Mutating an antibody Fv against a Caulobacter MmcQ/YjbR family protein

The starting design is an antibody Fv that sits with both chains against a MmcQ/YjbR family DNA-binding protein from Caulobacter. The structures and all effects on binding come from computational prediction, with nothing measured.

Target sequence: MTPEAFRKLVLSFPRAREREVLGTREYRVRDRAFATWGWPQDGWITVKVPASEQEAFIRRYAACQSIPGRPGVMRLYLADVEENDIRPVVDAAWKLAVALD

Starting design: VH: EVQLQESGPSLVKPSQTLSLTCSVTGDSITSGRWSWIRKFPGNKLEYMGYIKYDGKTSYHPSLKSRISITRDTSKNQYYLQLNSVTTEDTATYYCARDLLAYWGQGTSVTVSS VL: DIVLTQSPATLSVTPGDSVSLSCRASQSIQDVLHWYQQKSHESPRLLIKYGSSLFSGIPSRFSGSGSGTDFTLSINSVETEDFGMYFCQQQYSKPFTFGGGTKLEIK

Structure prediction before any mutation:
């Protein structure tokens, strides 16, 4: 999927906002980041889901990778994912960010 | 668990159209990316193309004039058509999903008069 | 087109040996490089994704390293079930391409 389609998808979630940080784009709700574009480099995204759900997503979607030392954070090469596959992952990340008060 | 199964003729005459079916169980083809790959004699693999969840396709440039990938979402099947085949199209054909994490068993197709 | 060159073409080993298989890309592909195993009369199976990420259900004796143009698949203590063909594949740039393969065979 394209970077513009990813941006549109993430910003479709209630109160999601984009912030540019050190050449990356960070997607936040209530000051909690749940997704990024551009880390570790262009073409990559990260999504932060509950650590308890991470392994199920990795088994379900071959494009998901864990990041050592960052529980719940997955990275994906955006060109390898489709909107209908990534939407449940983004939804889980958004729900986590909303629920952490 | 996602399972893919190829079906179609094992012998096709030159100049005819090769038509193959991939039957998918355990997940819906209305998500992800669904591919056709072939393996020539001599262990050479070629990524032929894919169809996405939204019906859009991408084809290998060398095949673009002859290839068509289509689907029937009600049957959870997607299809390969390769027109005007030659003996050089003799291969084992695989259907696969996503990063090629799930493959069908493969179907051997010989193009011969 | 991005050419992936695998070496050696054939590697003859005894069970218990540790081995490394090479895949070199004609240009940088970041780490968008995947490794597959194919045994006789079987379909390919994904071993390593994105250069170094072990796929679910693959034994930990398999590992991958490298980025850019030079990639290595390592098998620590080869088992009899490991003999077969190994392919690398890039999905960085279309058309997506495979390497020519390395045959791992019993000595």
């Amino acid at each position: 999927m394209t970077p513009e389609a990813f941006r549109k998808l993430v910003l479709s979630f209630p109160r999601a906002r984009e912030r540019e940080v050190l050449g990356t784009r960070e997607y936040r709700v209530r000051d909690r980041a749940f997704a990024t574009w551009g880390w570790p480099q262009d073409g990559w995204i990260t999504v932060k889901v509950p650590a308890s759900e991470q392994e199920a997503f990795i088994r379900r979607y071959a494009a998901c990778q864990s990041i050592p030392g960052r529980p719940g954070v997955m990275r994906l090469y955006l060109a390898d994912v489709e909107e209908n596959d990534i939407r449940p992952v983004v939804d889980a990340a958004w729900k986590l960010a909303v629920a952490l008060d | 668990e996602v399972q893919l199964q190829e079906s179609g003729p094992s012998l096709v005459k030159p100049s005819q159209t090769l038509s193959l079916t991939c039957s998918v169980t355990g997940d819906s083809i209305t998500s992800g990316r669904w591919s056709w790959i072939r393996k020539f004699p001599g262990n050479k693999l070629e990524y032929m193309g894919y169809i996405k969840y939204d019906g859009k396709t991408s084809y290998h440039p060398s095949l673009k004039s002859r290839i068509s990938i289509t689907r029937d979402t009600s049957k959870n099947q997607y299809y390969l058509q390769l027109n005007s085949v030659t003996t050089e199209d003799t291969a084992t054909y695989y259907c696969a999903r996503d990063l090629l994490a799930y493959w069908g068993q493969g179907t051997s197709v010989t193009v011969s008069s | 087109d991005i050419v992936l060159t695998q070496s050696p073409a054939t590697l003859s080993v005894t069970p218990g040996d540790s081995v490394s298989l090479s895949c070199r890309a004609s240009q940088s592909i970041q780490d968008v490089l995947h490794w597959y195993q194919q045994k006789s009369h079987e379909s390919p199976r994904l071993l390593i994704k994105y250069g170094s990420s072990l796929f679910s259900g693959i034994p930990s004796r398999f590992s991958g390293s490298g980025s850019g143009t030079d990639f290595t698949l390592s098998i620590n203590s080869v088992e009899t079930e490991d003999f077969g063909m190994y392919f690398c594949q890039q999905q960085y740039s279309k058309p997506f391409t495979f390497g020519g393969g390395t045959k791992l065979e019993i000595k």

Numbering is sequential along each chain. The heavy chain faces an acidic stretch of the target, including D80, E82 and D85. The light chain covers the target's strand residues W44, R75 and Y77 and the loop from A62 to Q65, and also reaches D80. Each candidate is compared with the template, meaning the best design so far.

For heavy-chain Y53S + light-chain D31E, we'd expect stronger binding than the starting design's. In CDR-H2, serine only grazes target E82 and N84, where tyrosine lay against them. In CDR-L1, glutamate keeps aspartate's contact with target W44 and its salt bridge to R75, perhaps with a more comfortable reach. A few contacts disappear elsewhere, including heavy-chain R97's salt bridge to target D85, so the contacts don't readily explain the gain. This pair becomes the template.

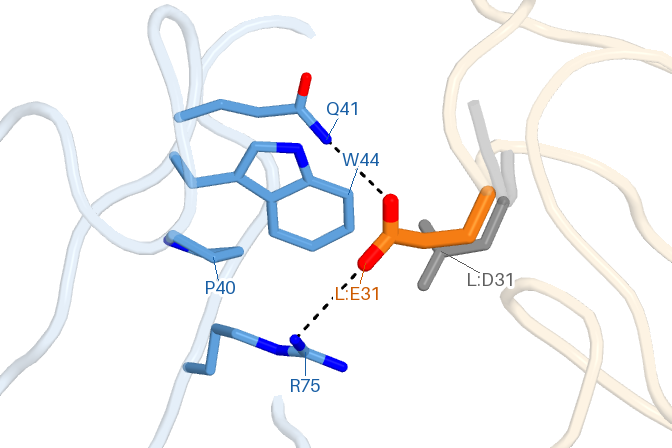
Light-chain D31E near target W44 and R75, with the old side chain gray, the new one orange and target residues blue. Only one of the repeated predictions is pictured each time, with dashes for its possible hydrogen bonds; some don't hold up in repeat predictions, and the text doesn't count them.

The predicted binding call for heavy-chain S53Y is no change. Restoring tyrosine restores the contact with target E82 and N84 to no evident benefit, which suggests that light-chain D31E supplies the earlier gain. Serine stays.

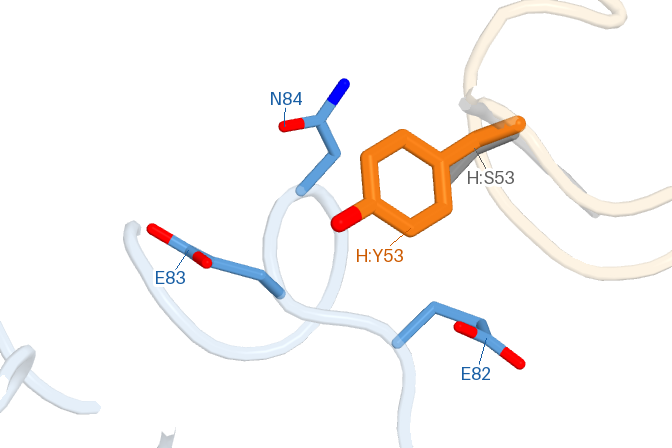
Heavy-chain S53Y beside target E82, E83 and N84.

Light-chain Y50W + F55Y is predicted to destabilize the complex severely. Y50, in CDR-L2, nestles among target W44, A63, Q65 and Y77 and hydrogen bonds to D80, while F55 has no consistent contact in the template. The mutant cannot be placed reliably on the target. Tryptophan may be too bulky here, but the two mutations aren't separated, and neither is kept.

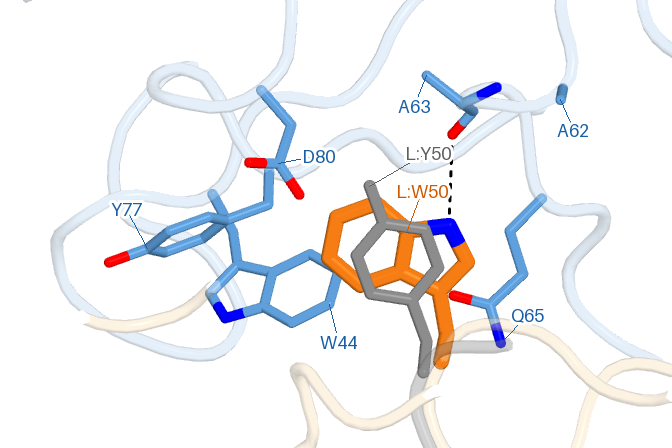
Light-chain Y50W among target W44, A63, Q65, Y77 and D80.

With light-chain Y50L, we'd expect much weaker binding than the template's. Again no trustworthy binding arrangement emerges. Leucine is hydrophobic but lacks both the flat ring and the hydroxyl that can reach target D80, so greasiness alone seems insufficient.

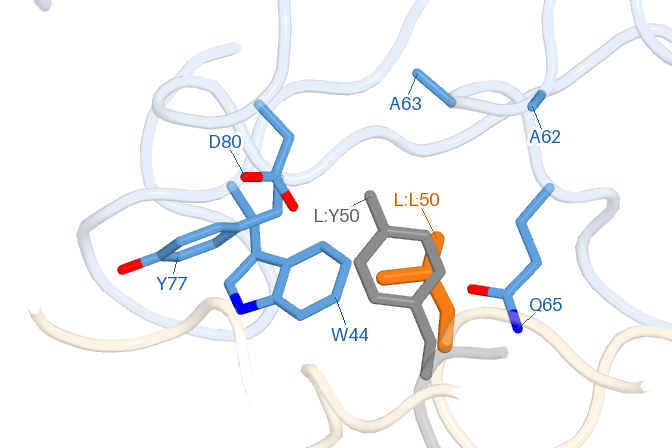
Light-chain Y50L with target W44, A63, Y77 and D80.

For light-chain Y92K, the computed call is no change. This CDR-L3 tyrosine only brushes target Y77, whereas lysine lies against it. The closer contact brings no apparent advantage, and the template keeps tyrosine.

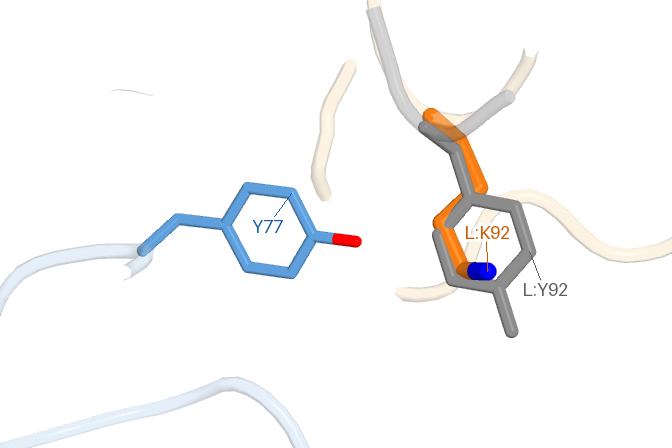
Light-chain Y92K next to target Y77.

Light-chain Q91E destabilizes the modelled complex. The CDR-L3 glutamine hydrogen bonds to target D80, and glutamate replaces that with a negative charge close to another. Light-chain Y92 gains a backbone hydrogen bond to target Y77, while heavy-chain R33 loses its close fit against target E82. Repulsion from D80 is the likely problem, and glutamine stays.

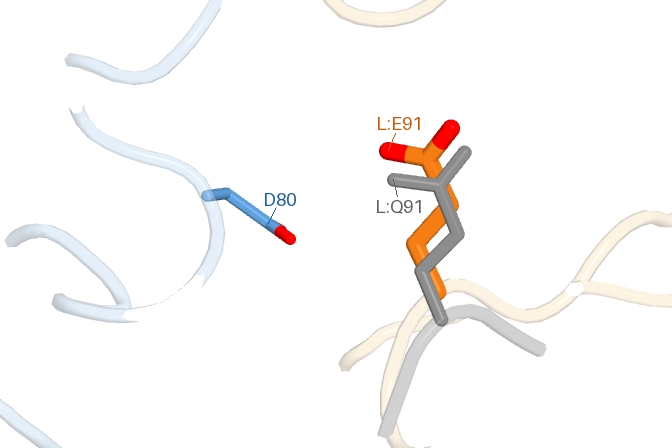
Light-chain Q91E facing target D80.

For the light-chain Y50H variant, we'd expect weaker binding than the template's. Histidine still touches target W44 and hydrogen bonds to D80 and Q65, and light-chain S53 gains contact with Q65. However, the smaller ring gives up target A63 and Y77. Polar bonds apparently don't make up for that coverage, so tyrosine remains.

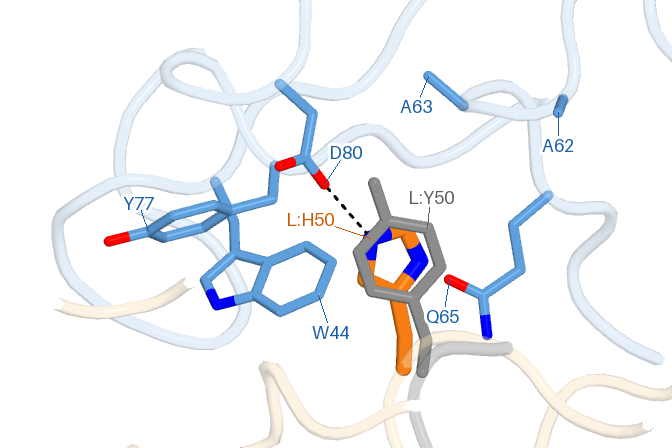
Light-chain Y50H among target W44, A63, Q65, Y77 and D80.

The predicted call for heavy-chain L99Y + light-chain E31T is a loss. In CDR-H3, tyrosine keeps leucine's contacts with target A62 and D80, adding A63 and a hydrogen bond to the D80 backbone. Threonine loses the salt bridge to target R75 and hardly reaches W44, and heavy-chain R33 loses its fit against target E82. The missing salt bridge is a plausible cause, though neither mutation is tested alone. Both are dropped.

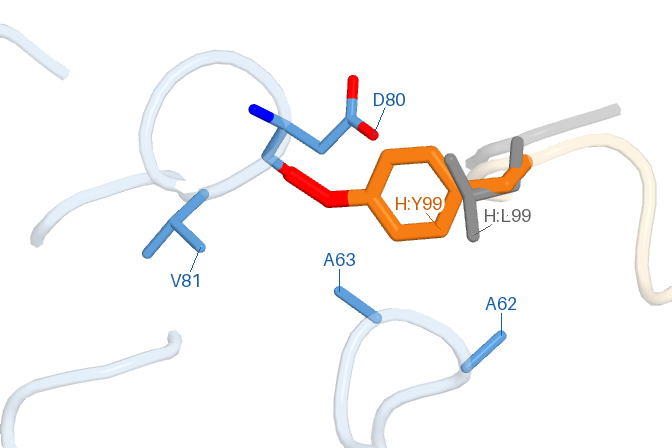
Heavy-chain L99Y near target A62, A63 and D80.

Heavy-chain S53T leaves the complex's predicted stability about where it was. Threonine rests against target E82, which serine only skims along with N84. The extra methyl group seems to matter little, and serine stays.

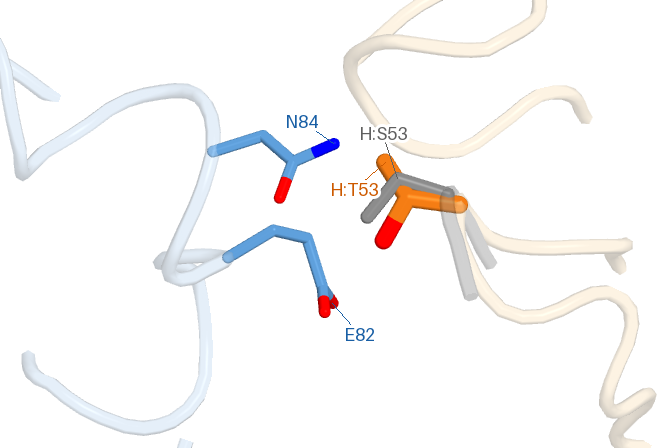
Heavy-chain S53T beside target E82 and N84.

With heavy-chain S53E + L99H, we'd expect binding on par with the template's. Glutamate contacts target E82 and N84 and hydrogen bonds to the E83 and N84 backbone, but brings its charge near E82 and D85. Histidine adds target A63 and a hydrogen bond to the D80 backbone. Heavy-chain R97 regains its salt bridge to target D85, while heavy-chain G32 loses its backbone bond to D85 and heavy-chain R33 loses its D80 salt bridge and E82 contact. The gains and losses may cancel, and the template stands.

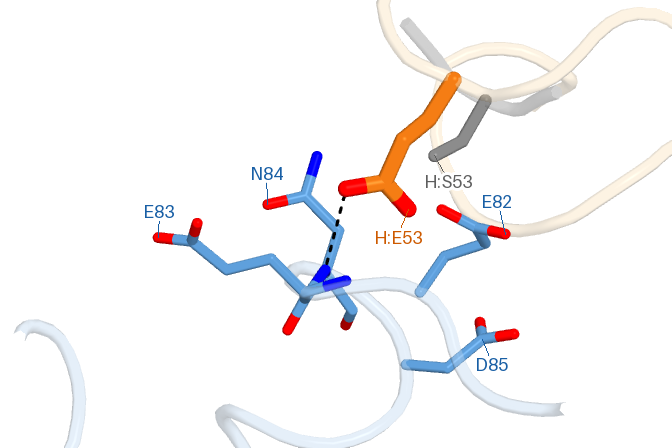
Heavy-chain S53E near target E82, E83, N84 and D85.

The computed binding call for heavy-chain L99I is a gain. Isoleucine touches target A62 and D80 just as leucine does, so the contacts don't explain the difference. Its branching closer to the backbone may improve the fit or steady CDR-H3. This becomes the template.

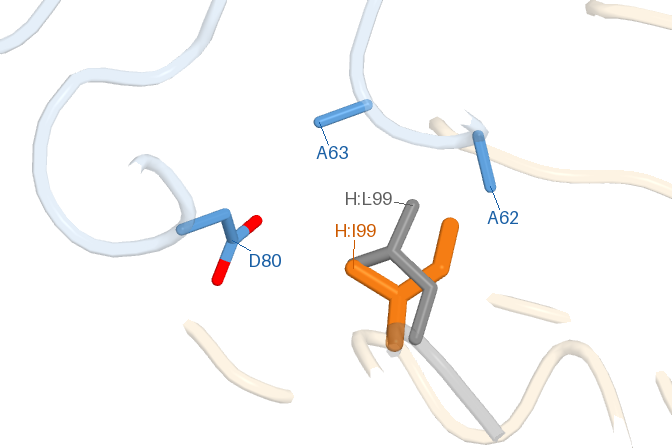
Heavy-chain L99I with target A62, A63 and D80.

Light-chain Q30F is predicted to destabilize the complex. The CDR-L1 glutamine lies against target Q41 and hydrogen bonds to both Q41 and W44. Phenylalanine can make neither bond and only grazes Q41. Although heavy-chain Y102 regains a hydrogen bond to the target's R59 backbone, this spot seems to need a polar partner. Glutamine is retained.

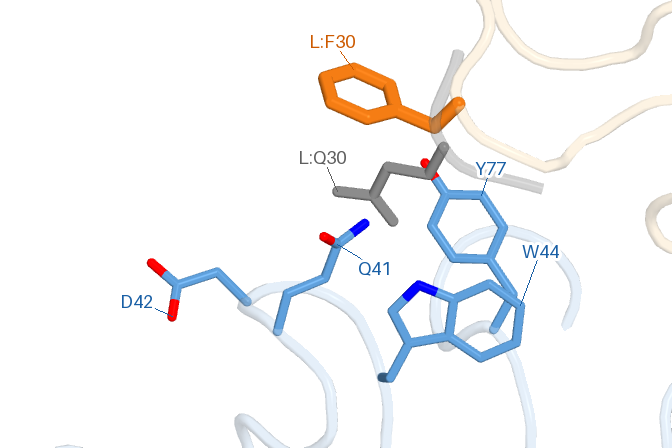
Light-chain Q30F near target Q41, D42 and W44.

For light-chain Y50R, we'd expect far weaker binding than the template's. Arginine could in principle pair with target D80, but the Fv finds no dependable position on the target. A long, charged chain is probably a poor substitute for a ring between target W44 and Y77, and the template is unchanged.

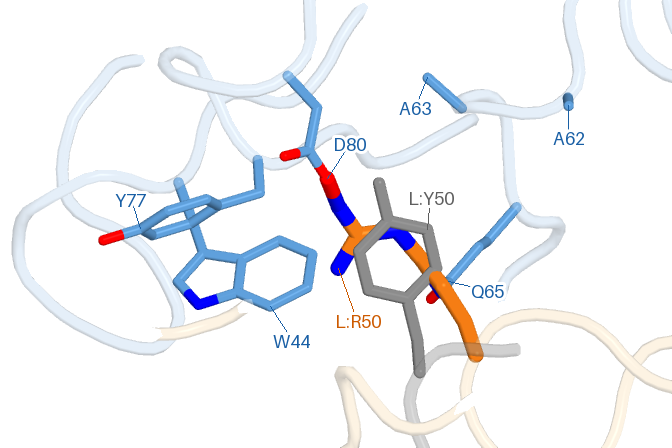
Light-chain Y50R with target W44, Y77 and D80.

The predicted call for heavy-chain R33S + light-chain K49I is a large loss. In the template, R33 of CDR-H1 forms a salt bridge with target D80 and a hydrogen bond to the A79 backbone. K49, a framework residue, hydrogen bonds to the target backbone at A62 and C64. Neither replacement offers a long, positive side chain, and the mutant has no reliable placement. Either mutation or both could be responsible, and neither is kept.

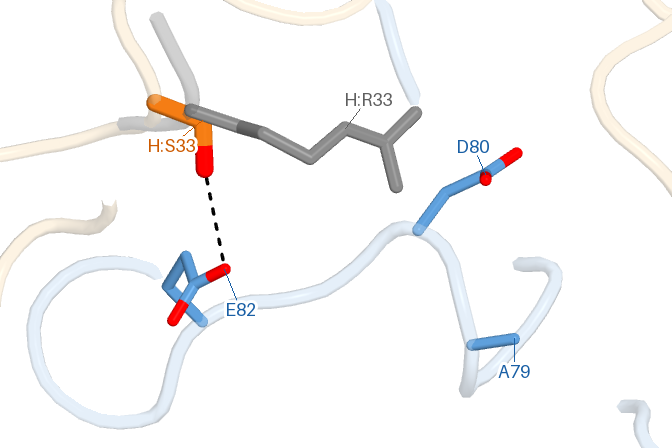
Heavy-chain R33S near target A79, D80 and E82.

Heavy-chain K52G stabilizes the modelled complex. This CDR-H2 lysine lies against target E82 but, in the template, no longer forms the salt bridge it had at the start. Glycine hardly touches E82, yet heavy-chain S53 gains a backbone hydrogen bond to it. Heavy-chain R33 also moves its salt bridge from target D80 to E82 while resting against D80. Removing the lysine may give these neighbors room to settle, and the mutation is kept.

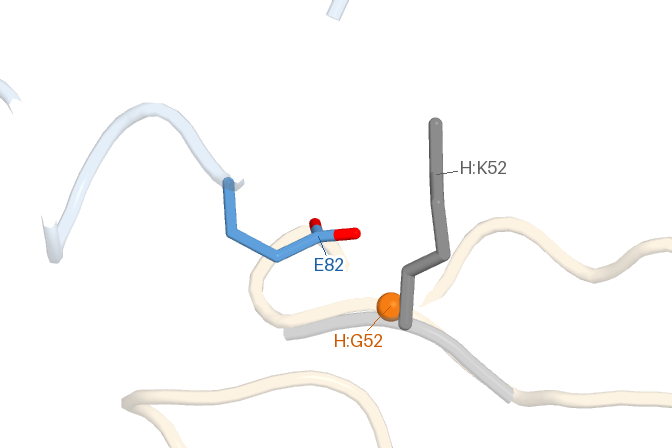
Heavy-chain K52G beside target E82.

The best design overall carries heavy-chain K52G + Y53S + L99I and light-chain D31E. It is predicted to bind far better than the starting design, with moderate confidence in the modelled interface.

Final design: VH: EVQLQESGPSLVKPSQTLSLTCSVTGDSITSGRWSWIRKFPGNKLEYMGYIGSDGKTSYHPSLKSRISITRDTSKNQYYLQLNSVTTEDTATYYCARDILAYWGQGTSVTVSS VL: DIVLTQSPATLSVTPGDSVSLSCRASQSIQEVLHWYQQKSHESPRLLIKYGSSLFSGIPSRFSGSGSGTDFTLSINSVETEDFGMYFCQQQYSKPFTFGGGTKLEIK

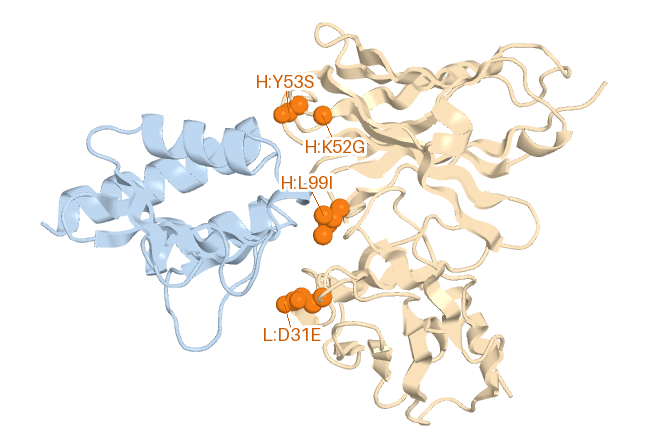
The whole final complex, with the target pale blue, the Fv pale orange and side chains that differ from the start as orange spheres.

Against this target, the predictions favor tyrosine at light-chain 50, where it covers target W44, A63, Q65 and Y77 and bonds to D80. Every candidate replacing it fares worse. They also favor glutamate at light-chain 31 for target R75, and glutamine at light-chain 30 and 91 for hydrogen bonds to target W44 and D80. Heavy-chain R33 and light-chain K49 look worth preserving, though they are only tested together. Isoleucine suits heavy-chain 99 against target A62 and D80, and glycine at heavy-chain 52 appears to free up the approach to target E82. Heavy-chain 53 and light-chain 92 tolerate the changes tried. Avoid a negative charge at light-chain 91, a hydrophobic ring at light-chain 30, and the assumption that more contacts mean stronger predicted binding.